# Tuning a minibinder against a PTS EIIB protein

The starting design is an 82-residue helical minibinder that sits against a PTS EIIB type-4 domain-containing protein from Lactobacillales. All structures and outcomes here are computed, and none has been checked by experiment.

Target: MSIELIRIDDRLIHGQVATTWLKDYEIEQVIIADDEINSNEMKKTMAMVAAPTGVRVHIFAVDKFIQVQKENPIKRRTLLLFTNPVDVKKVLDQGIDISEVFIGGMRATSERRRISKAVNISEKEETIFKELDKRGVSLIVQTVPRDERKELSELL

Starting binder: MSDEEIDEEFEKLMSSPKFRRLMRNPQNKKVLREIFRILVKMGYSFDEIKEFFDDLYDQVEDLSEKEIRQFIEKALRKAEEQ

Predicted complex (target, then binder):
Amino acid sequence: MSIELIRIDDRLIHGQVATTWLKDYEIEQVIIADDEINSNEMKKTMAMVAAPTGVRVHIFAVDKFIQVQKENPIKRRTLLLFTNPVDVKKVLDQGIDISEVFIGGMRATSERRRISKAVNISEKEETIFKELDKRGVSLIVQTVPRDERKELSELL
Amino acid sequence: MSDEEIDEEFEKLMSSPKFRRLMRNPQNKKVLREIFRILVKMGYSFDEIKEFFDDLYDQVEDLSEKEIRQFIEKALRKAEEQ
Repeated sequence: MSIELIRIDDRLIHGQVATTWLKDYEIEQVIIADDEINSNEMKKTMAMVAAPTGVRVHIFAVDKFIQVQKENPIKRRTLLLFTNPVDVKKVLDQGIDISEVFIGGMRATSERRRISKAVNISEKEETIFKELDKRGVSLIVQTVPRDERKELSELL
Repeated sequence: MSDEEIDEEFEKLMSSPKFRRLMRNPQNKKVLREIFRILVKMGYSFDEIKEFFDDLYDQVEDLSEKEIRQFIEKALRKAEEQ
């Protein structure tokens, strides 16, 4: 399996996060599975601009990503990006194996509370994270590779 | 909409404090204005364009000045390809 890194970050590919994670894991492509981004040409353009030279970006609606992964399992070294845990659960429910997810960034909104410097979660998202944890998914809060690795459960 | 009206809307958008660092460099301002003009002429609403520039700010806030210039010039090139 060549999905090397699964990450939640609603800023997608940004700054030193992009260069450090992509370099450390020798990532060849980024797959973004997100319905809103897939339907928004300006957001797709921004994600493609943000990628470093030599890293491909593919953007899918979540259901389309599930279909493609089942038909043609990924061979390139891949970062799989989500913007939220609901979509992670959807992919796992459809039988695509997810054993570890890095939570790199979740922006503040009126529904979300702060649990770390870069991560804010809503009550709904917390419920989903707890379900993922019970299903054996390792949930790690870590914005860049040199940050301390923290279990999400320690911050709830 | 005239070029003058488009430039006036650009200046309003860039007056937000978060764009202050970007706007200190006249070359950045020139490139960002061209991107704004292209997006308006392509028919995007000002709300959609605001979202684009908010996303651009988020992408560049941690970058060096050299990296910012490279990023916004790449964004201009992509906008021109549309």

The binder's fourth and fifth helices cover a nonpolar strip formed by target M42, M46, V49 and A50. Around it, acidic binder residues pair with target K43, R11 and R107, while binder Q59 and K74 hydrogen-bond to the target backbone. Each step makes swaps in the parent, the best binder so far.

## V40→A

Q: Binder V40, in helix 3, has no lasting target contact. Does shrinking it matter?

A: The variant ties with the parent in silico and is set aside. Alanine makes no steady contact either.

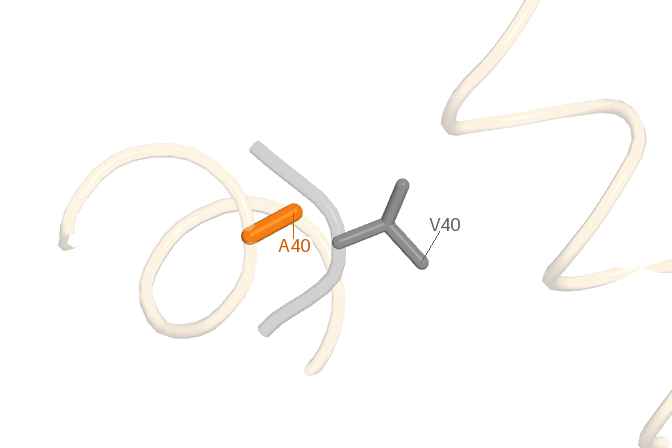
V40→A, old side chain gray and new orange, with no target residue (otherwise blue) near enough to draw. In every panel, a dashed line is a polar contact in that particular model; a bond that most other predictions lack is treated as absent in the text.

## Y44→W/E51→S/E61→A

Q: Binder loop residue Y44 rests on target M42, while E51 and E61 in helix 4 pair with target K43 and R11. What follows from replacing all three?

A: The design underperforms in silico. No reliable pose emerges, so the loss of charge pairs is only a possible cause.

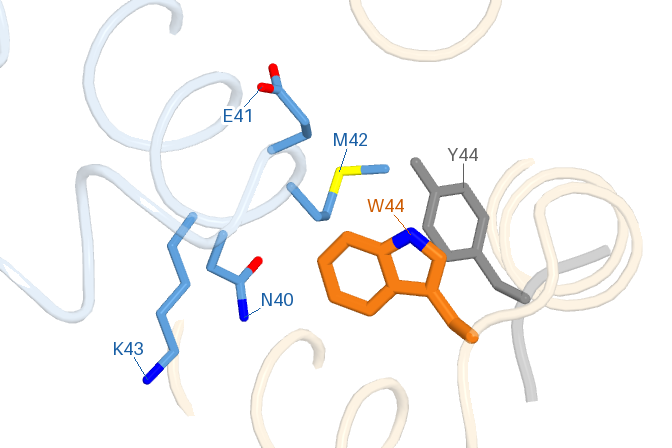
Y44→W beside target N40, E41, M42 and K43.

## E48→Q/A79→V

Q: Binder E48 in helix 4 grazes target M42, and A79 in helix 5 has no steady partner. How do these swaps fare?

A: They outperform the parent by far in silico, and both are kept. Q48 still grazes target M42, and V79 brushes target T45, which explains little. The benefit may be indirect: binder D55 now pairs with target K43, and Q59 bonds to the backbone of target G15.

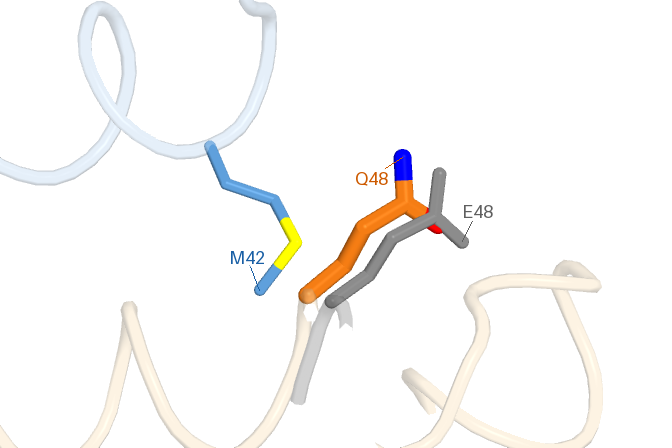
E48→Q beside target M42.

## D55→A

Q: In helix 4, binder D55 pairs with target K43 and lies against target M46. What does alanine do here?

A: It underperforms in silico. A55 still touches target M46 but cannot form the salt bridge, and binder Q59 loses its bond to target G15. These polar links probably outweigh the contacts gained elsewhere.

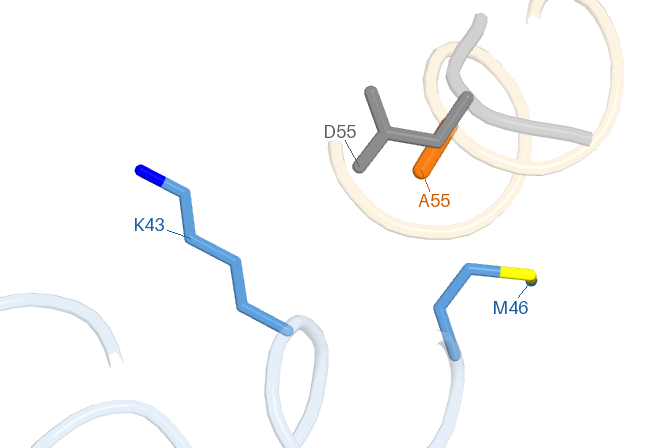
D55→A with target K43 and M46.

## Y44→F/Q48→V

Q: Binder Y44 leans on target M42, which binder Q48 only skims. What if both become less polar?

A: In silico, the pair underperforms badly. Both new side chains meet target M42, but binder Q59 loses its bond to target G15. The contacts hardly explain so large a drop.

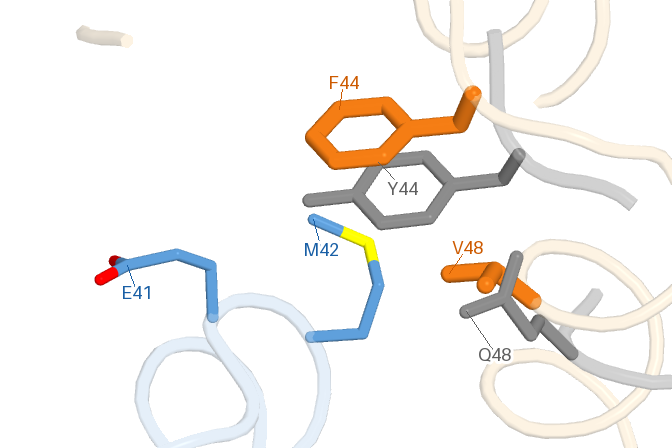
Y44→F/Q48→V near target E41 and M42.

## I49→Y/E51→K/A75→L

Q: Binder I49 in helix 4 brushes target M42, E51 pairs with target K43, and A75 in helix 5 meets target V49. How does this trio of swaps compare?

A: It underperforms by a wide margin in silico. Y49 and K51 hold no steady contact, while L75 touches target M46 and V49. Repulsion from target K43 or added bulk could be responsible.

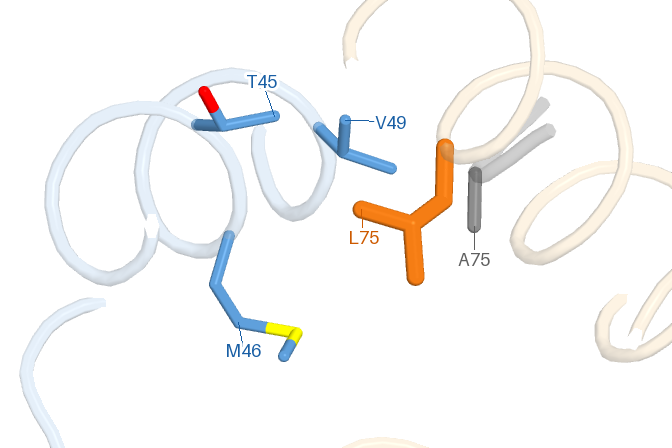
A75→L with target T45, M46 and V49.

## Y44→R/F71→I/A75→W

Q: Binder Y44 covers target M42, F71 in helix 5 spans target M46, V49 and A50, and A75 adjoins target V49. What happens when all three change?

A: The result underperforms severely in silico and cannot be placed with confidence. Disturbed packing along the nonpolar strip is plausible, though no single swap can be blamed.

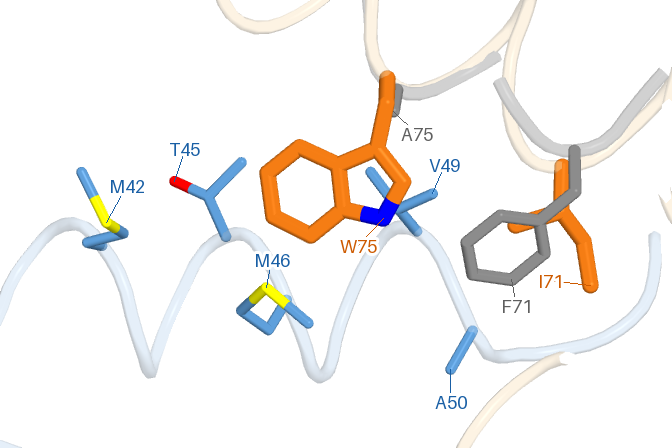
F71→I/A75→W among target M42, T45, M46, V49 and A50.

## D3→L/D58→E/L63→F

Q: Binder D58 in helix 4 makes a backbone hydrogen bond to target R11. Binder D3 in helix 1 and loop residue L63 lack steady contacts. Where does this step land?

A: It outperforms in silico and becomes the parent. E58 forms a salt bridge with target R107, while L3 and F63 show no steady contact here. Glutamate's longer reach may help, but its effect is not isolated.

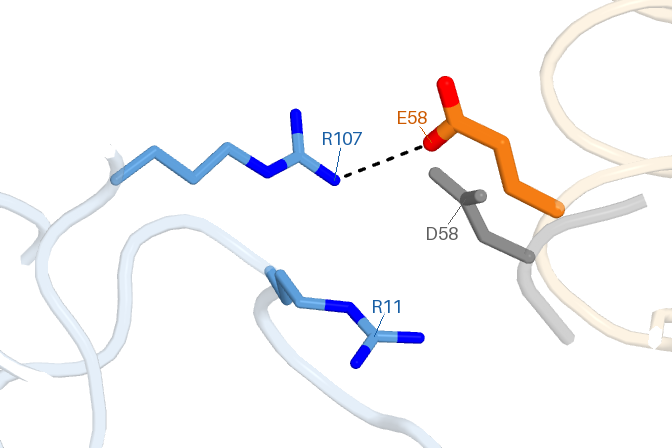
D58→E with target R11 and R107.

## K78→I

Q: Binder K78 in helix 5 lies against target V49. How does isoleucine compare?

A: Isoleucine outperforms lysine in silico and is carried forward. It touches both target M48 and V49, suggesting that a branched, uncharged side chain suits this greasy patch.

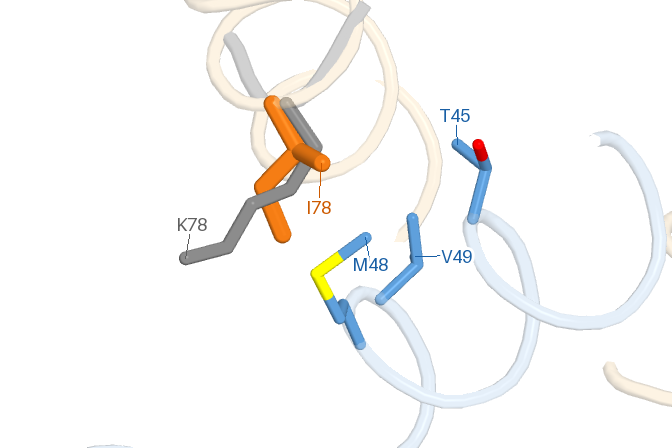
K78→I beside target T45, M48 and V49.

## L56→I

Q: Binder L56 in helix 4 contacts target M46. Does moving its branch point matter?

A: The two are about level in silico, so leucine stays. I56 only skims target M46, suggesting some tolerance for looser packing here.

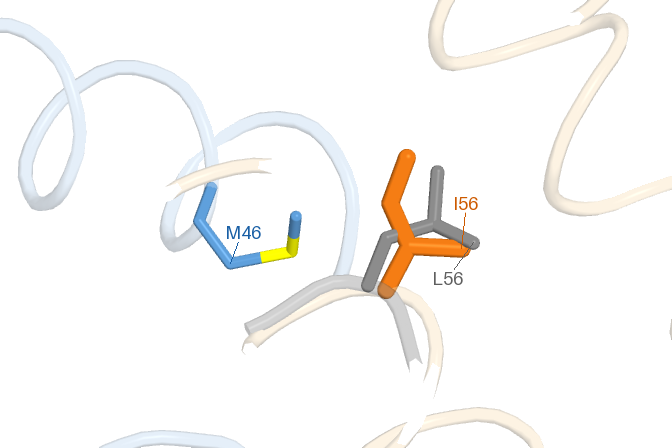
L56→I beside target M46.

## E58→W/Q59→Y/V79→Q

Q: Binder E58 pairs with target R107, and V79 brushes target T45. In this parent, Q59 in helix 4 bonds to the backbone of target I13 and G15 and touches target H14 and M46. What do these swaps bring?

A: The design underperforms heavily in silico, with no dependable pose. Two large rings may be unable to reproduce the polar links they replace.

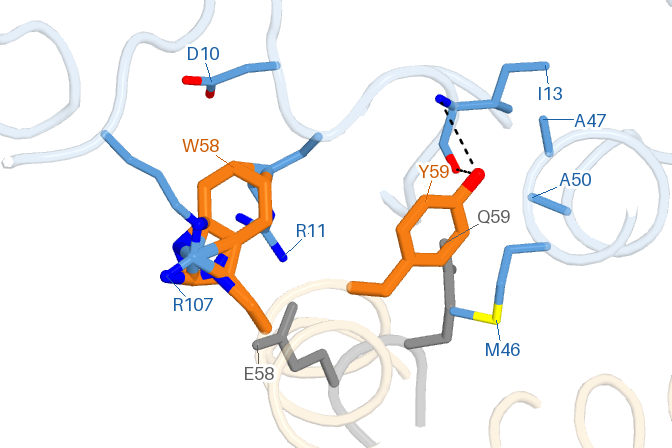
E58→W/Q59→Y near target R11, I13, M46 and R107.

## Q59→L/F71→Y/K74→L

Q: Binder Q59 bonds to target I13 and G15, F71 covers the nonpolar strip, and K74 in helix 5 bonds to the backbone of target V49 and A51. What is the effect of changing them together?

A: This variant greatly underperforms in silico. L59 touches target H14, M46 and A50, while Y71 and L74 make only glancing contacts. Leucine side chains cannot hydrogen-bond, which probably contributes.

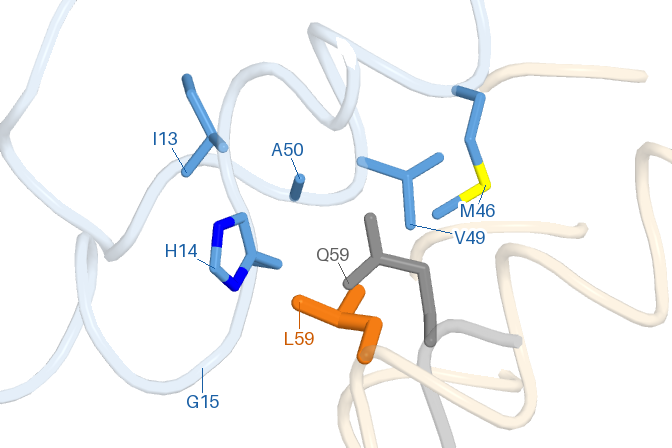
Q59→L with target I13, H14, G15, M46 and A50.

## E51→V/A75→Y

Q: Binder E51 now bonds to target N40 and touches target K43, while A75 sits against target V49. How do valine and tyrosine fare?

A: Together they underperform sharply in silico. Y75 bonds to the backbone of target M42 and touches target T45, M46 and V49, but V51 disengages and other contacts vanish. The ring may wedge the helices apart.

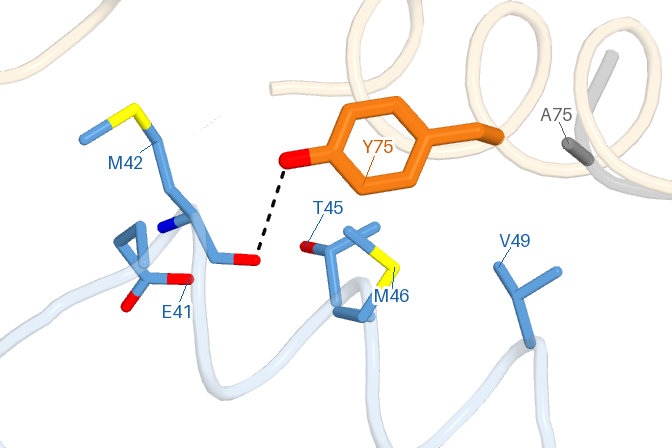
A75→Y among target M42, T45, M46 and V49.

## K41→Q/I78→V

Q: Binder K41 in helix 3 has no steady partner, and I78 covers target M48 and V49. Do these swaps shift the result?

A: Little changes in silico, and the parent stands. Q41 stays unengaged and V78 keeps both contacts, so a smaller branched side chain seems adequate.

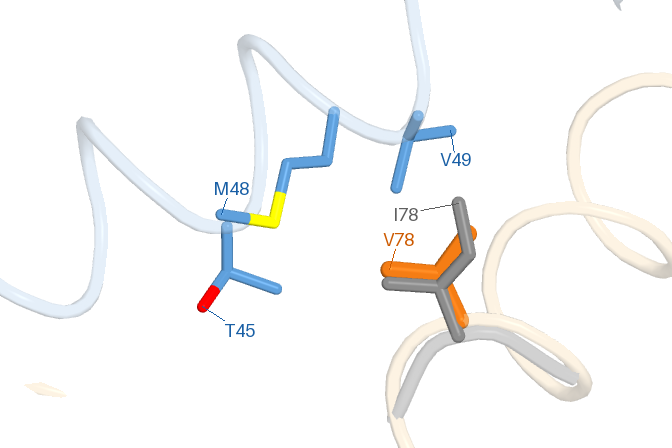
I78→V beside target T45, M48 and V49.

## D55→W/E58→Y

Q: Binder D55 and E58 pair with target K43 and R107, respectively. What if both become aromatic?

A: In silico, the design underperforms by a long way. W55 reaches target M46 and V49, while Y58 finds no steady partner. The new packing apparently cannot replace the salt bridges.

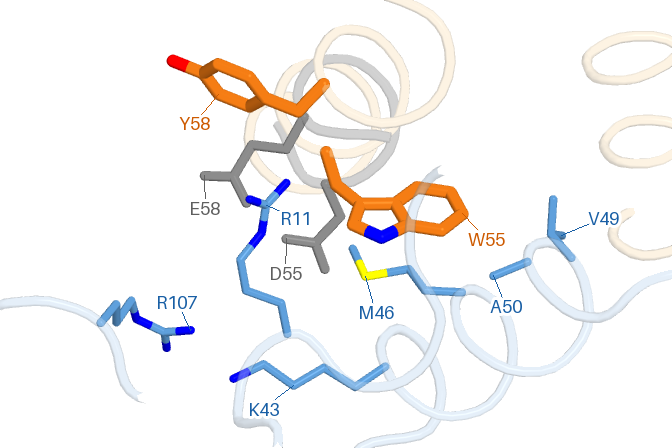
D55→W/E58→Y near target K43, M46, V49 and R107.

## Q59→N

Q: Binder Q59 hydrogen-bonds to target I13 and G15. How does the same amide do on a shorter side chain?

A: Asparagine underperforms in silico. It merely grazes the target loop and loses those bonds, so reach seems to matter as well as chemistry.

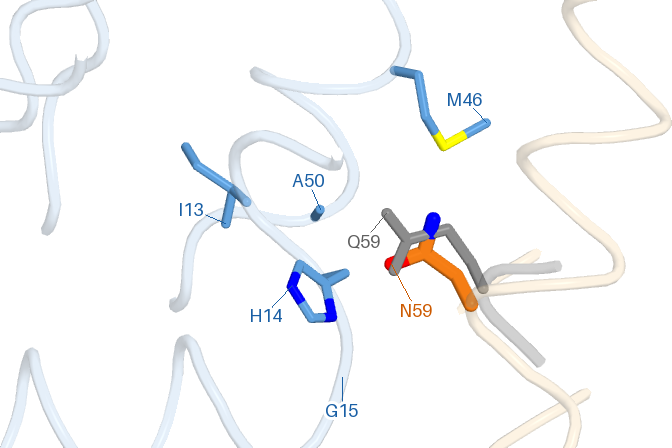
Q59→N with target I13, H14, G15, M46 and A50.

## L39→M/F52→H/K74→N

Q: Binder L39 in helix 3 touches target M42, F52 in helix 4 covers target M42, T45 and M46, and K74 bonds to target V49 and A51. What comes of this combination?

A: It underperforms drastically in silico, and its placement is uncertain. A more polar ring on the strip or a shorter reach to the backbone could contribute.

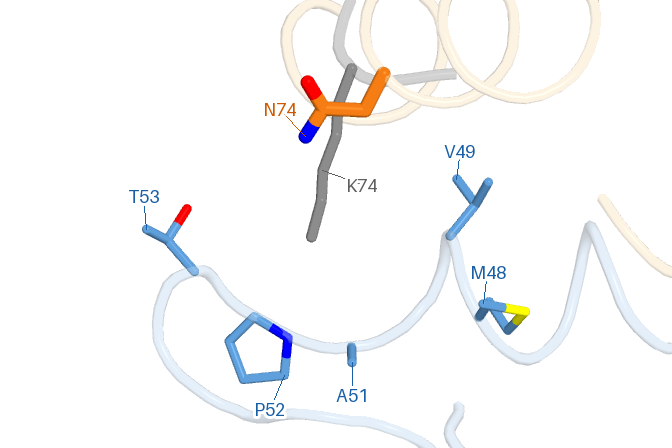
K74→N near target M48, V49, A51, P52 and T53.

## The resulting design

The best design carries D3→L/E48→Q/D58→E/L63→F/K78→I/A79→V. It far outperforms the start in silico, with a confidently predicted interface in which binder F63 also meets target G15.

Final binder: MSLEEIDEEFEKLMSSPKFRRLMRNPQNKKVLREIFRILVKMGYSFDQIKEFFDDLYEQVEDFSEKEIRQFIEKALRIVEEQ

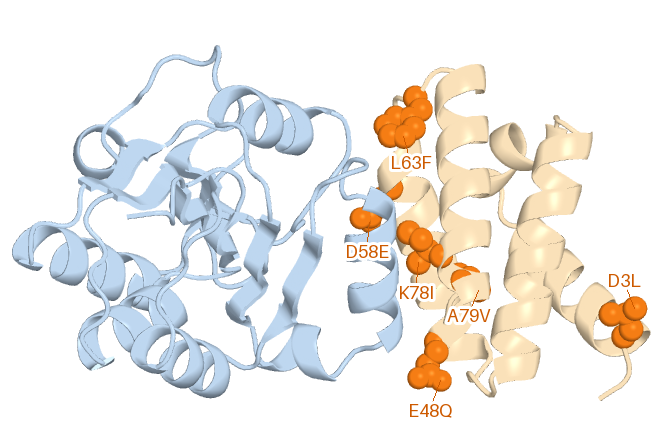
The final complex, target pale blue and binder pale orange, with changed side chains as orange spheres.

## What this target wants

The predictions favor nonpolar cover for target M42, M46, M48, V49 and A50, supplied by binder L39, Y44, F52, L56, F71, A75 and I78. Isoleucine appears tolerated at binder position 56, as does valine at 78.

Around that core, they favor polar side chains of suitable length: binder D55 for target K43, E58 for target R107, and Q59 for the backbone of target I13 and G15. Binder E51 and K74 add further hydrogen bonds. Single swaps support D55, Q59 and I78, while Q48 and V79 share the largest gain.

The predictions argue against removing the binder's interface acids, shortening Q59 or K74, or enlarging A75, although much of that evidence comes from combined swaps. Extra contacts alone do not ensure better predicted binding.